Antibody substitutions against a bacterial plasmid stabilization protein

The target was a bacterial plasmid stabilization protein, with this sequence: MITLLAKAERDLRRIGPGPQRGRILAGLRDLDAGSDNLDTKALVGSAPWLRLRVGDYRVLYRDTDSAAGVVHVITRIVHRRELDRAVTTLPEG

The starting antibody Fv, numbered sequentially along each chain, was: VH: EVQLLESGGGLVQPGGSLRLTCATSGFISDRTVMSWVRQAPGKGLEWVSSYKQSSGDTYYADSVKGRFTISRDNSKSTLSLHMNSLRAEDSALYFCAKNDNYPGKNGFGASWGQGTLVTVSS VL: DIQMTQSPSTLSASVGDRVTITCRASQSVRTFLAWYQQKPGKAPKLLIYTARNLQSGVPSRFSGSGSGTEFTLTISSLQPDDFATYYCQHLTSFPPTFGQGTKVEIK

This is the structural model for those sequences.
């Protein structure tokens, strides 16, 4: 399951309604469900952070265990051109 | 649509034993946590025990540790709660619950059974 | 263990009212909080998971907010079907304790 932090919610609003946000929302629903068909990778040099690729966008998240299983904690949703800067703002480890 | 069905409740003397069974149809994955939650008459919800599908790890409320054992039989698609040394305060409606790991249907209690009643009385 | 305290314990309201129920945790649970609705003689029904995510099939008049130790469930315009008892639950760790419940009654 997923949870979006405040910055990620603001990032979604900034993207605004349209095909891009629709695709991002679909990717988030698939991540929420634990789908195998997602383009996910570890962020090099930024363990334990992961990214989900949705077109030109990157969903930055980490996995946290809970009493309900694994929770994907979504911290940022950024265009790929902003990825390096966004990674510098991720909480440490 | 109904994925969970409890059975095995009944009337039992203090110090007695019961085995509750939950039939767990529907989607089960390594992300699934299956749980027992109880509710005494006129009272709130109380978590009792959980089983993690990924690891087989089991967890218990302090009030039931050493007396209750949760177990999973994947081949029969059942979750069980073996209850020993039953006390009056264990009297409750016992629900099984799980996350579904389905788009838009996640969380600890995404699915619930209707419950099975346990009454511990002399 | 993390204690979950709901307020109010009982709330009287009329159809059409905005209803807010509060849940407080004794220590931070981040956003790992769920809300349930329960009617007499029925199993609980999950409304919201991870503080803000509306479960599929739940009416949009329900919303959740908060993080850390303070959380709210809001019903924007109360309907006849919404008279029930509501529970919060944290999921940060074991034991995943419930709040004591809030009963929403007809005024």
């Amino acid at each position: 399951m997923i949870t979006l932090l405040a910055k990620a919610e603001r990032d979604l609003r900034r993207i605004g309604p349209g095909p891009q946000r629709g695709r991002i929302l679909a990717g988030l629903r698939d991540l929420d469900a634990g789908s195998d068909n997602l383009d996910t990778k570890a962020l090099v040099g930024s363990a334990p952070w992961l990214r989900l690729r949705v077109g030109d966008y990157r969903v930055l998240y980490r996995d946290t265990d809970s009493a309900a299983g694994v929770v994907h904690v979504i911290t940022r949703i950024v265009h790929r051109r902003e990825l390096d800067r966004a990674v510098t703002t991720l909480p440490e480890g | 649509e109904v994925q969970l069905l409890e059975s095995g409740g009944g009337l039992v003397q203090p110090g007695g034993s019961l085995r509750l069974t939950c039939a767990t149809s529907g989607f089960i994955s390594d992300r699934t946590v299956m749980s027992w939650v109880r509710q005494a008459p006129g009272k709130g919800l109380e978590w009792v025990s959980s089983y993690k599908q990924s690891s087989g790890d089991t967890y218990y409320a302090d009030s039931v540790k050493g007396r209750f054992t949760i177990s999973r039989d994947n081949s029969k698609s059942t979750l069980s709660l073996h209850m020993n040394s039953l006390r009056a305060e264990d009297s409750a409606l016992y629900f099984c619950a799980k996350n579904d790991n389905y788009p838009g249907k996640n969380g600890f209690g995404a699915s619930w059974g209707q419950g099975t009643l346990v009454t511990v009385s002399s | 263990d993390i204690q979950m305290t709901q307020s109010p314990s009982t709330l009287s309201a009329s159809v059409g009212d905005r209803v807010t129920i509060t849940c407080r945790a004794s220590q931070s649970v981040r956003t790992f909080l769920a809300w349930y609705q329960q009617k007499p003689g029925k199993a609980p029904k999950l409304l919201i998971y991870t503080a803000r995510n509306l479960q599929s099939g739940v009416p949009s008049r329900f919303s959740g907010s908060g993080s850390g130790t303070e959380f709210t469930l809001t019903i924007s315009s109360l309907q006849p079907d919404d008279f029930a008892t509501y529970y919060c639950q944290h999921l940060t760790s074991f034991p995943p304790t419930f709040g004591q419940g809030t009963k929403v009654e007809i005024k």

None of these antibodies was made or assayed, so every structure and outcome is a prediction.

The first step changed heavy-chain asparagine 99 to tyrosine, and the variant ranked lower than the starting design, which remained the incumbent. In CDR-H3, Asn99 had hydrogen-bonded to the backbone of the target's Ala68. Tyrosine lay against that alanine without making the bond, suggesting that a short polar side chain served this loop better than a bulky ring.

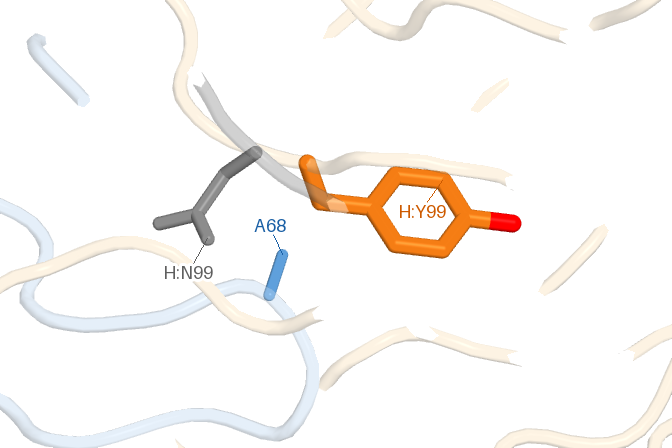
Heavy-chain asparagine 99 to tyrosine near target Ala68, with the old side chain gray, the new one orange and target residues blue. Throughout, dashed lines are the polar contacts of just the one model drawn; the description keeps to bonds found in a majority of the models.

Changing heavy-chain lysine 52 to arginine also gave a lower rank. The lysine had formed a salt bridge with the target's Asp65, whereas arginine bonded to the backbone of target Ser66. The charge was preserved, but the longer side chain apparently placed it less well.

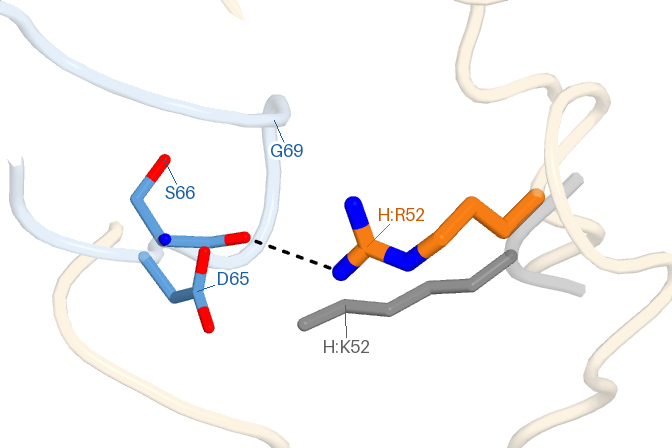
Heavy-chain lysine 52 to arginine, with target Asp65, Ser66 and Gly69.

The next step combined heavy-chain tyrosine 102 to tryptophan with proline 103 to methionine, and it ranked below the incumbent. In CDR-H3, Pro103 had rested on the target's Ala33 and Tyr102 had grazed it. Neither replacement held a steady contact, and several light-chain hydrogen bonds to the target disappeared. Losing proline's rigidity may have loosened the loop, though the two effects could not be separated.

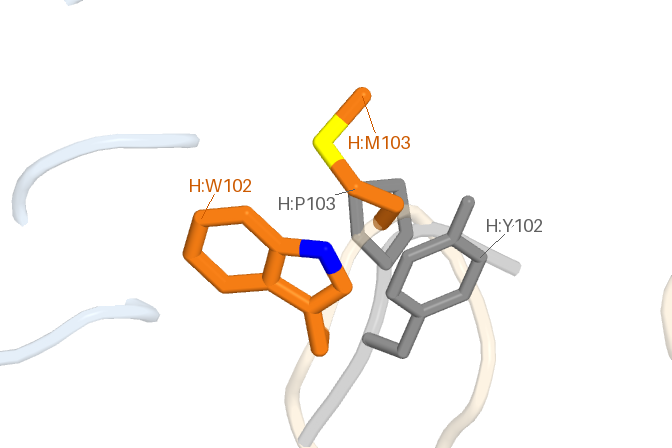
Heavy-chain tyrosine 102 to tryptophan and proline 103 to methionine.

Light-chain tyrosine 49 to phenylalanine, together with arginine 52 to glutamine, ranked lower. Tyr49, a framework residue, had touched the target's Met1 and hydrogen-bonded to its Asp32, while Arg52 in CDR-L2 had formed a salt bridge with target Glu9. With the hydroxyl and the charge removed, only faint contacts with Met1 and Glu9 remained at these positions. Either loss could have contributed.

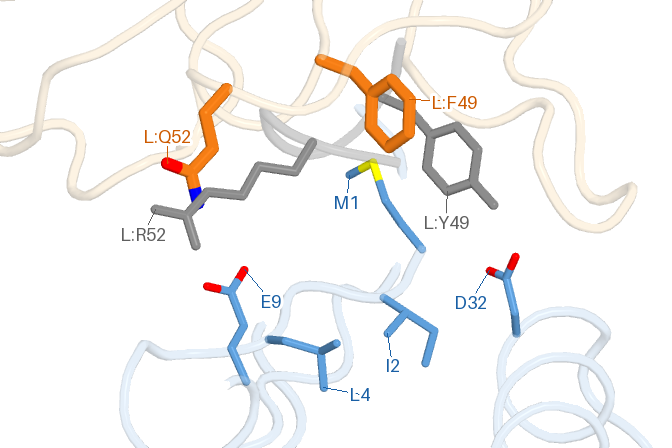
Light-chain tyrosine 49 to phenylalanine and arginine 52 to glutamine, with target Met1, Glu9 and Asp32.

A lower rank followed the substitution of light-chain threonine 31 to tyrosine. This CDR-L1 threonine had hydrogen-bonded to Thr3 in the target's N-terminal strand. The larger ring reached target Leu5 instead, and neighboring light-chain Phe32 lost touch with target Ser66. The new hydrophobic contact seemed a poor trade for the close polar one.

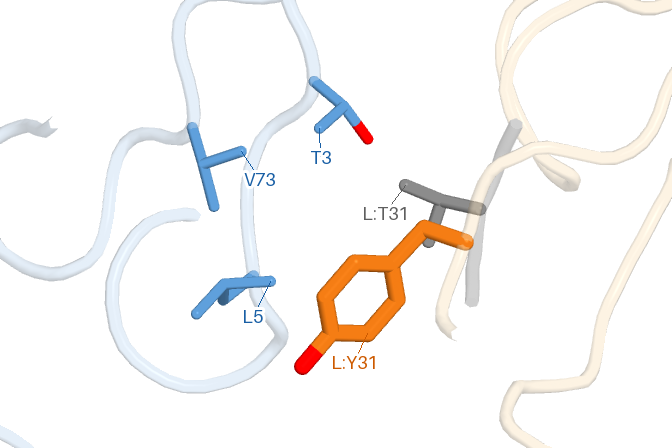
Light-chain threonine 31 to tyrosine, with target Thr3, Leu5 and Val73.

Light-chain leucine 91 to isoleucine ranked higher, and this variant became the incumbent. In CDR-L3, the leucine had lain against the target's Ala68 and made a backbone-to-backbone hydrogen bond with its Ala67. Isoleucine kept both interactions and also reached target Met1. The two side chains are isomers, so branching closer to the backbone probably improved the fit without adding bulk.

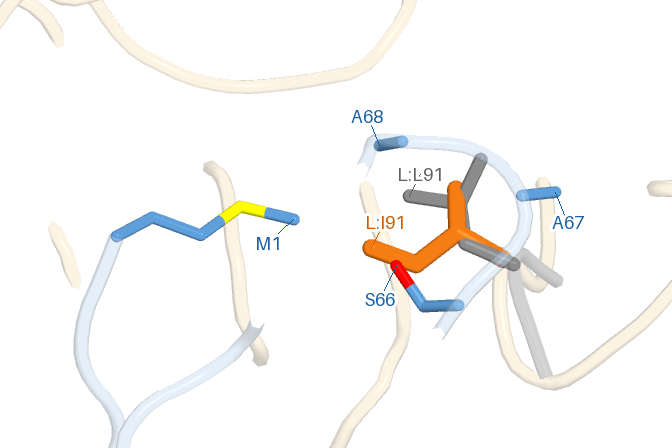
Light-chain leucine 91 to isoleucine, with target Met1, Ala67 and Ala68.

With Ile91 carried forward, light-chain arginine 30 to leucine ranked far lower. The CDR-L1 arginine had only brushed the target's Thr64, yet the variant could not be placed reliably on the target. So slight a contact did not explain the drop.

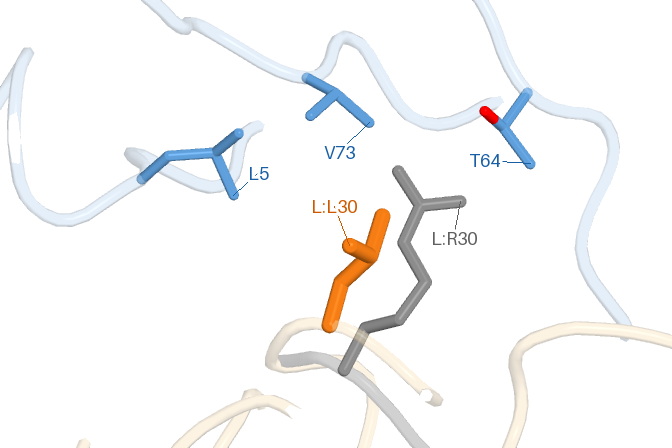
Light-chain arginine 30 to leucine, with target Leu5, Thr64 and Val73.

Light-chain threonine 92 to isoleucine ranked about level with the incumbent and was not kept. Both side chains sat in CDR-L3 at the fringe of the target's Asp65, Ser66 and Ala67. Without close contact, the added hydrophobicity presumably had little to offer.

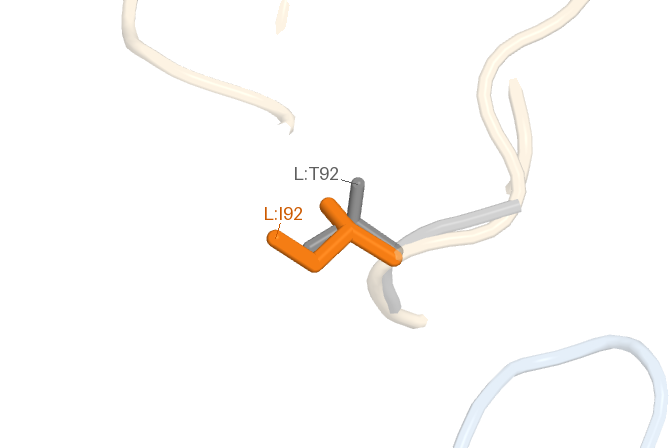
Light-chain threonine 92 to isoleucine.

The rank hardly moved when a step changed heavy-chain asparagine 101 to serine, so the incumbent stayed. This CDR-H3 position skimmed the target's Ala33 before and after, and either small polar residue appeared adequate.

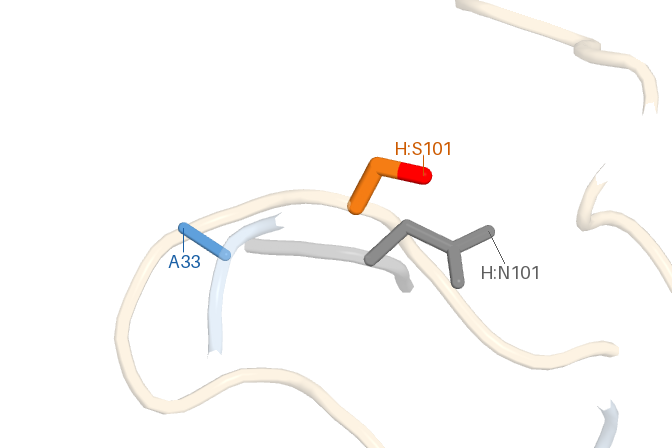
Heavy-chain asparagine 101 to serine, beside target Ala33.

Heavy-chain lysine 52 to proline ranked far below the incumbent. Proline touched the target's Asp65 but could not form the salt bridge, and the antibody shifted on the target. Heavy-chain Ser55 gained a hydrogen bond to Asp65, but heavy-chain Asp57 also came close, bringing negative charges together. Taken with the arginine result, this suggested that the site needed both lysine's charge and its geometry.

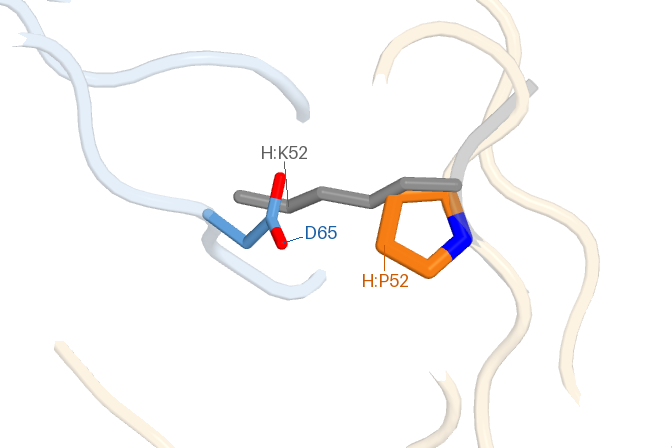
Heavy-chain lysine 52 to proline, beside target Asp65.

Changing heavy-chain arginine 31 to leucine also ranked much lower. In the incumbent, this CDR-H1 arginine made only light contact with the target's Ala33 and Gly34, and the leucine variant had no dependable binding pose. Arginine's charge may have suited a surface that includes target Asp32, but the contacts alone did not account for the result.

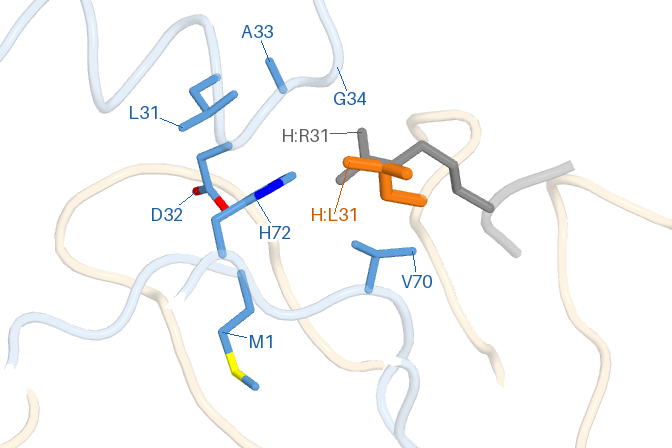
Heavy-chain arginine 31 to leucine, with target Asp32, Ala33, Gly34 and His72.

Heavy-chain glycine 107 to methionine, paired with light-chain tyrosine 49 to tryptophan, ranked far lower. Gly107 in CDR-H3 had been just within reach of the target's Met1 and Ala68, and Tyr49 had engaged target Met1 and Asp32. The variant's placement was too uncertain to read new contacts. Both substitutions added bulk near Met1, making crowding a plausible cause, although neither was tried alone.

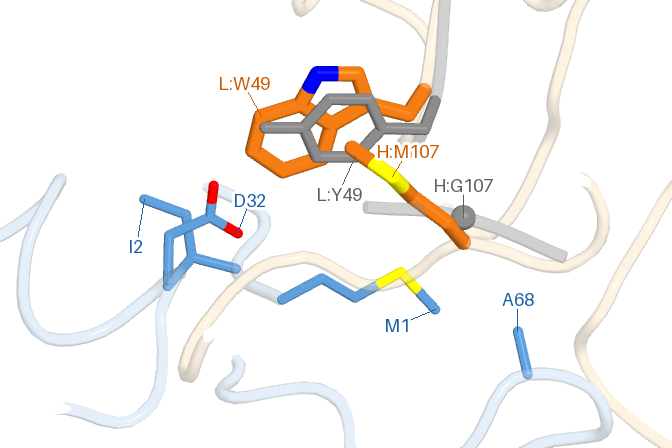
Heavy-chain glycine 107 to methionine and light-chain tyrosine 49 to tryptophan, with target Met1, Asp32 and Ala68.

Another step joined light-chain isoleucine 91 to tyrosine with proline 96 to leucine, and the rank fell steeply. These CDR-L3 residues had fitted against the target's Ala67 and Ala68, with Ile91 also meeting target Met1. No trustworthy complex emerged. The larger side chains may have left too little room for the alanines, or the loop may have needed its proline.

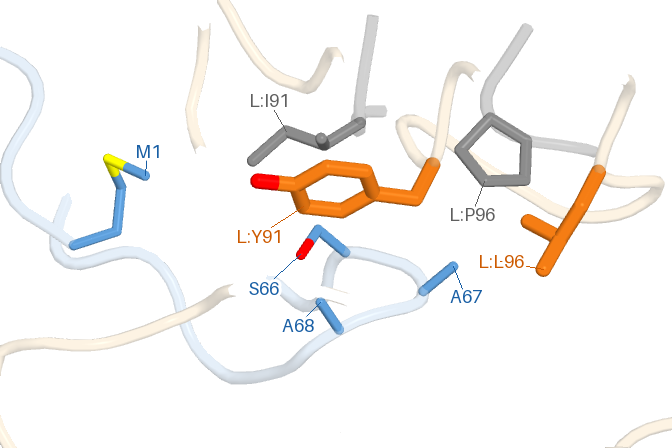
Light-chain isoleucine 91 to tyrosine and proline 96 to leucine, with target Met1, Ala67 and Ala68.

Light-chain tyrosine 49 to serine, combined with asparagine 53 to phenylalanine, ranked higher and became the new incumbent. Asn53 in CDR-L2 had hydrogen-bonded to the backbone of the target's Ile2; phenylalanine instead lay against target Ile2 and Asp32. Ser49 only brushed target Met1, and the hydrogen bonds to Asp32 from both Tyr49 and heavy-chain Asn106 were gone. Shrinking one side chain may have made room for the neighboring ring, whose packing apparently outweighed the lost bonds. The credit belonged to the pair.

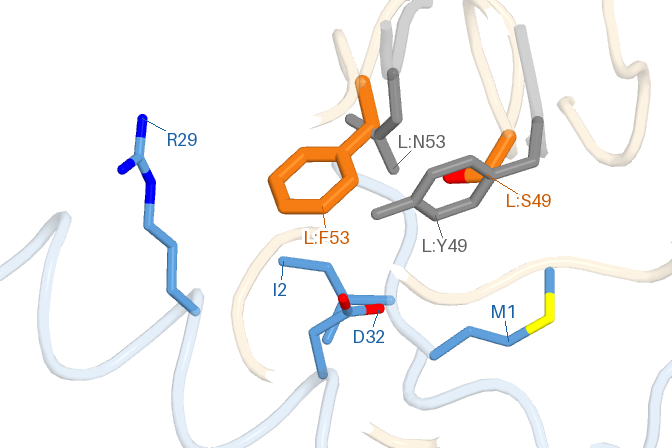
Light-chain tyrosine 49 to serine and asparagine 53 to phenylalanine, with target Met1, Ile2, Arg29 and Asp32.

Against this incumbent, heavy-chain phenylalanine 108 to isoleucine ranked lower. The CDR-H3 phenylalanine had scarcely met the target's Ala68, while isoleucine made firmer contact with both Ala67 and Ala68. The extra contact did not explain the decline; the ring may have supported the antibody's own structure.

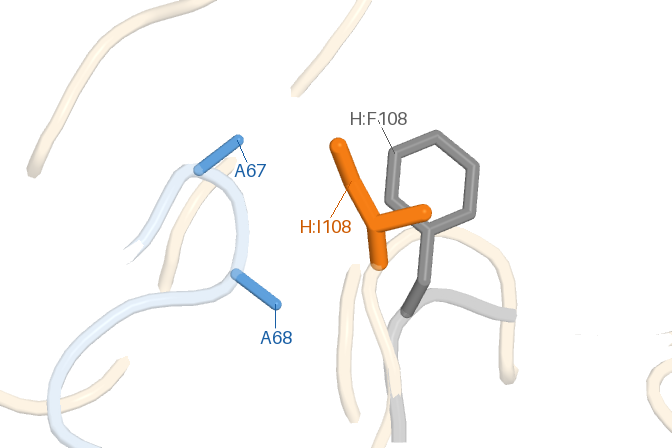
Heavy-chain phenylalanine 108 to isoleucine, with target Ala67 and Ala68.

A much lower rank came from light-chain phenylalanine 32 to leucine. The CDR-L1 ring had covered the target's Thr64, Ser66, Val71 and Val73. Leucine retained only Val71, and light-chain Phe53 lost contact with target Asp32. This patch seemed to require a broad, flat side chain as well as hydrophobicity.

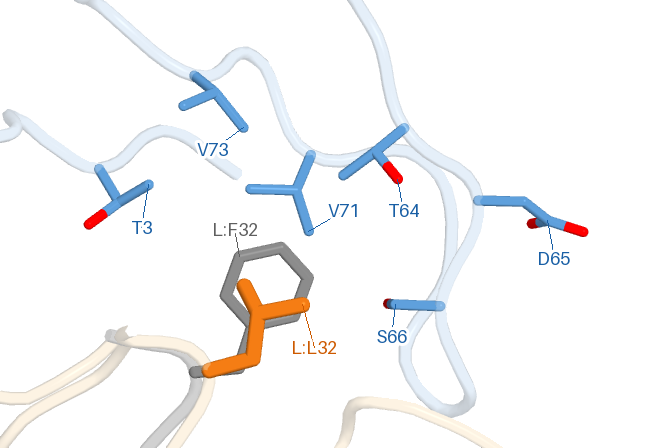
Light-chain phenylalanine 32 to leucine, with target Thr64, Ser66, Val71 and Val73.

Light-chain serine 93 to glycine left the rank essentially unchanged and was not adopted. Both residues made only marginal contact from CDR-L3 with the target's Ala67, so the serine side chain probably contributed little.

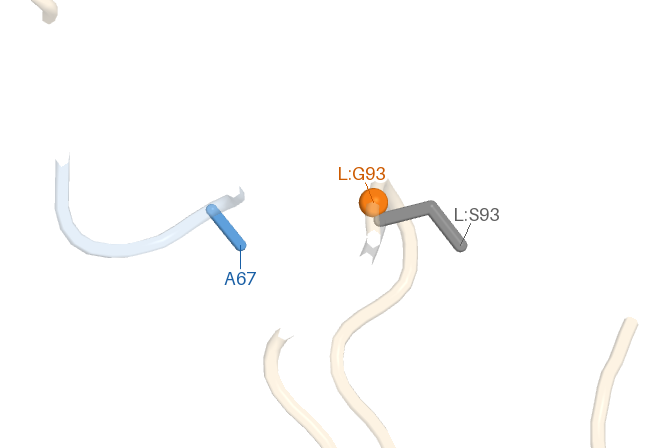
Light-chain serine 93 to glycine, beside target Ala67.

Light-chain isoleucine 91 to methionine ranked far lower. Isoleucine had bridged the target's Met1 and Ala68, whereas the methionine variant yielded no reliable pose. Alongside the leucine and tyrosine variants, this suggested a space suited to a compact, branched side chain and intolerant of longer ones.

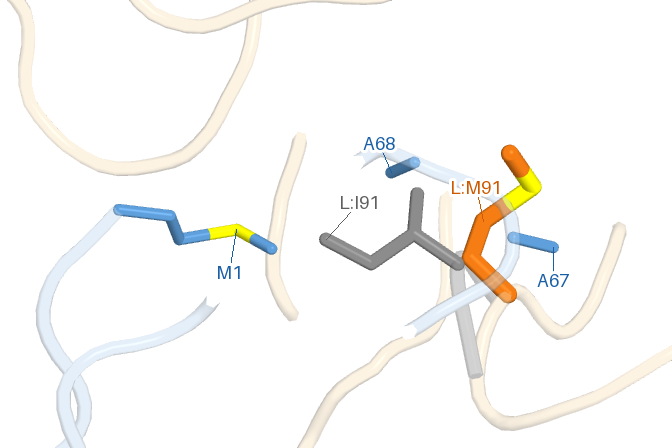
Light-chain isoleucine 91 to methionine, with target Met1, Ala67 and Ala68.

The best design overall carried three light-chain substitutions: leucine 91 to isoleucine, tyrosine 49 to serine and asparagine 53 to phenylalanine. It ranked higher than the starting antibody, and its interface was predicted with moderate confidence.

Its sequence was: VH: EVQLLESGGGLVQPGGSLRLTCATSGFISDRTVMSWVRQAPGKGLEWVSSYKQSSGDTYYADSVKGRFTISRDNSKSTLSLHMNSLRAEDSALYFCAKNDNYPGKNGFGASWGQGTLVTVSS VL: DIQMTQSPSTLSASVGDRVTITCRASQSVRTFLAWYQQKPGKAPKLLISTARFLQSGVPSRFSGSGSGTEFTLTISSLQPDDFATYYCQHITSFPPTFGQGTKVEIK

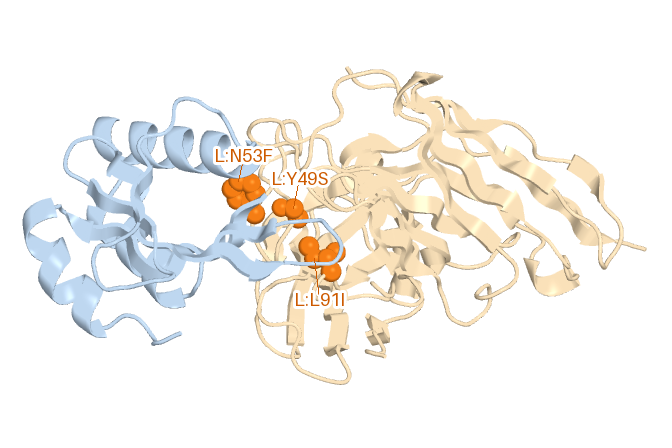
The final complex, with the target pale blue, the antibody pale orange and the side chains that differ from the start as orange spheres.

Against this target, the predictions favored closely fitted hydrophobic side chains flanked by well-placed polar ones. The light chain carried much of the interface: aromatic Phe32 over the target's Thr64, Ser66, Val71 and Val73; branched Ile91 between target Met1 and Ala68; and Phe53, paired with a small Ser49, against target Ile2 and Asp32. Light-chain Thr50 held the target's N-terminal strand, while Phe94 and Pro96 met its Ala67. The favored polar residues were heavy-chain Lys52 for target Asp65, heavy-chain Asn99 near the Ala68 loop, light-chain Thr31 for target Thr3 and, less certainly, light-chain Arg52 for target Glu9.

The predictions disfavored longer or bulkier residues at light-chain positions 31 and 91 and heavy-chain position 99, loss of the ring at light-chain Phe32 or heavy-chain Phe108, and leucine in place of light-chain Arg30 or heavy-chain Arg31. Modest changes at light-chain positions 92 and 93 and heavy-chain position 101 were tolerated but brought no predicted gain.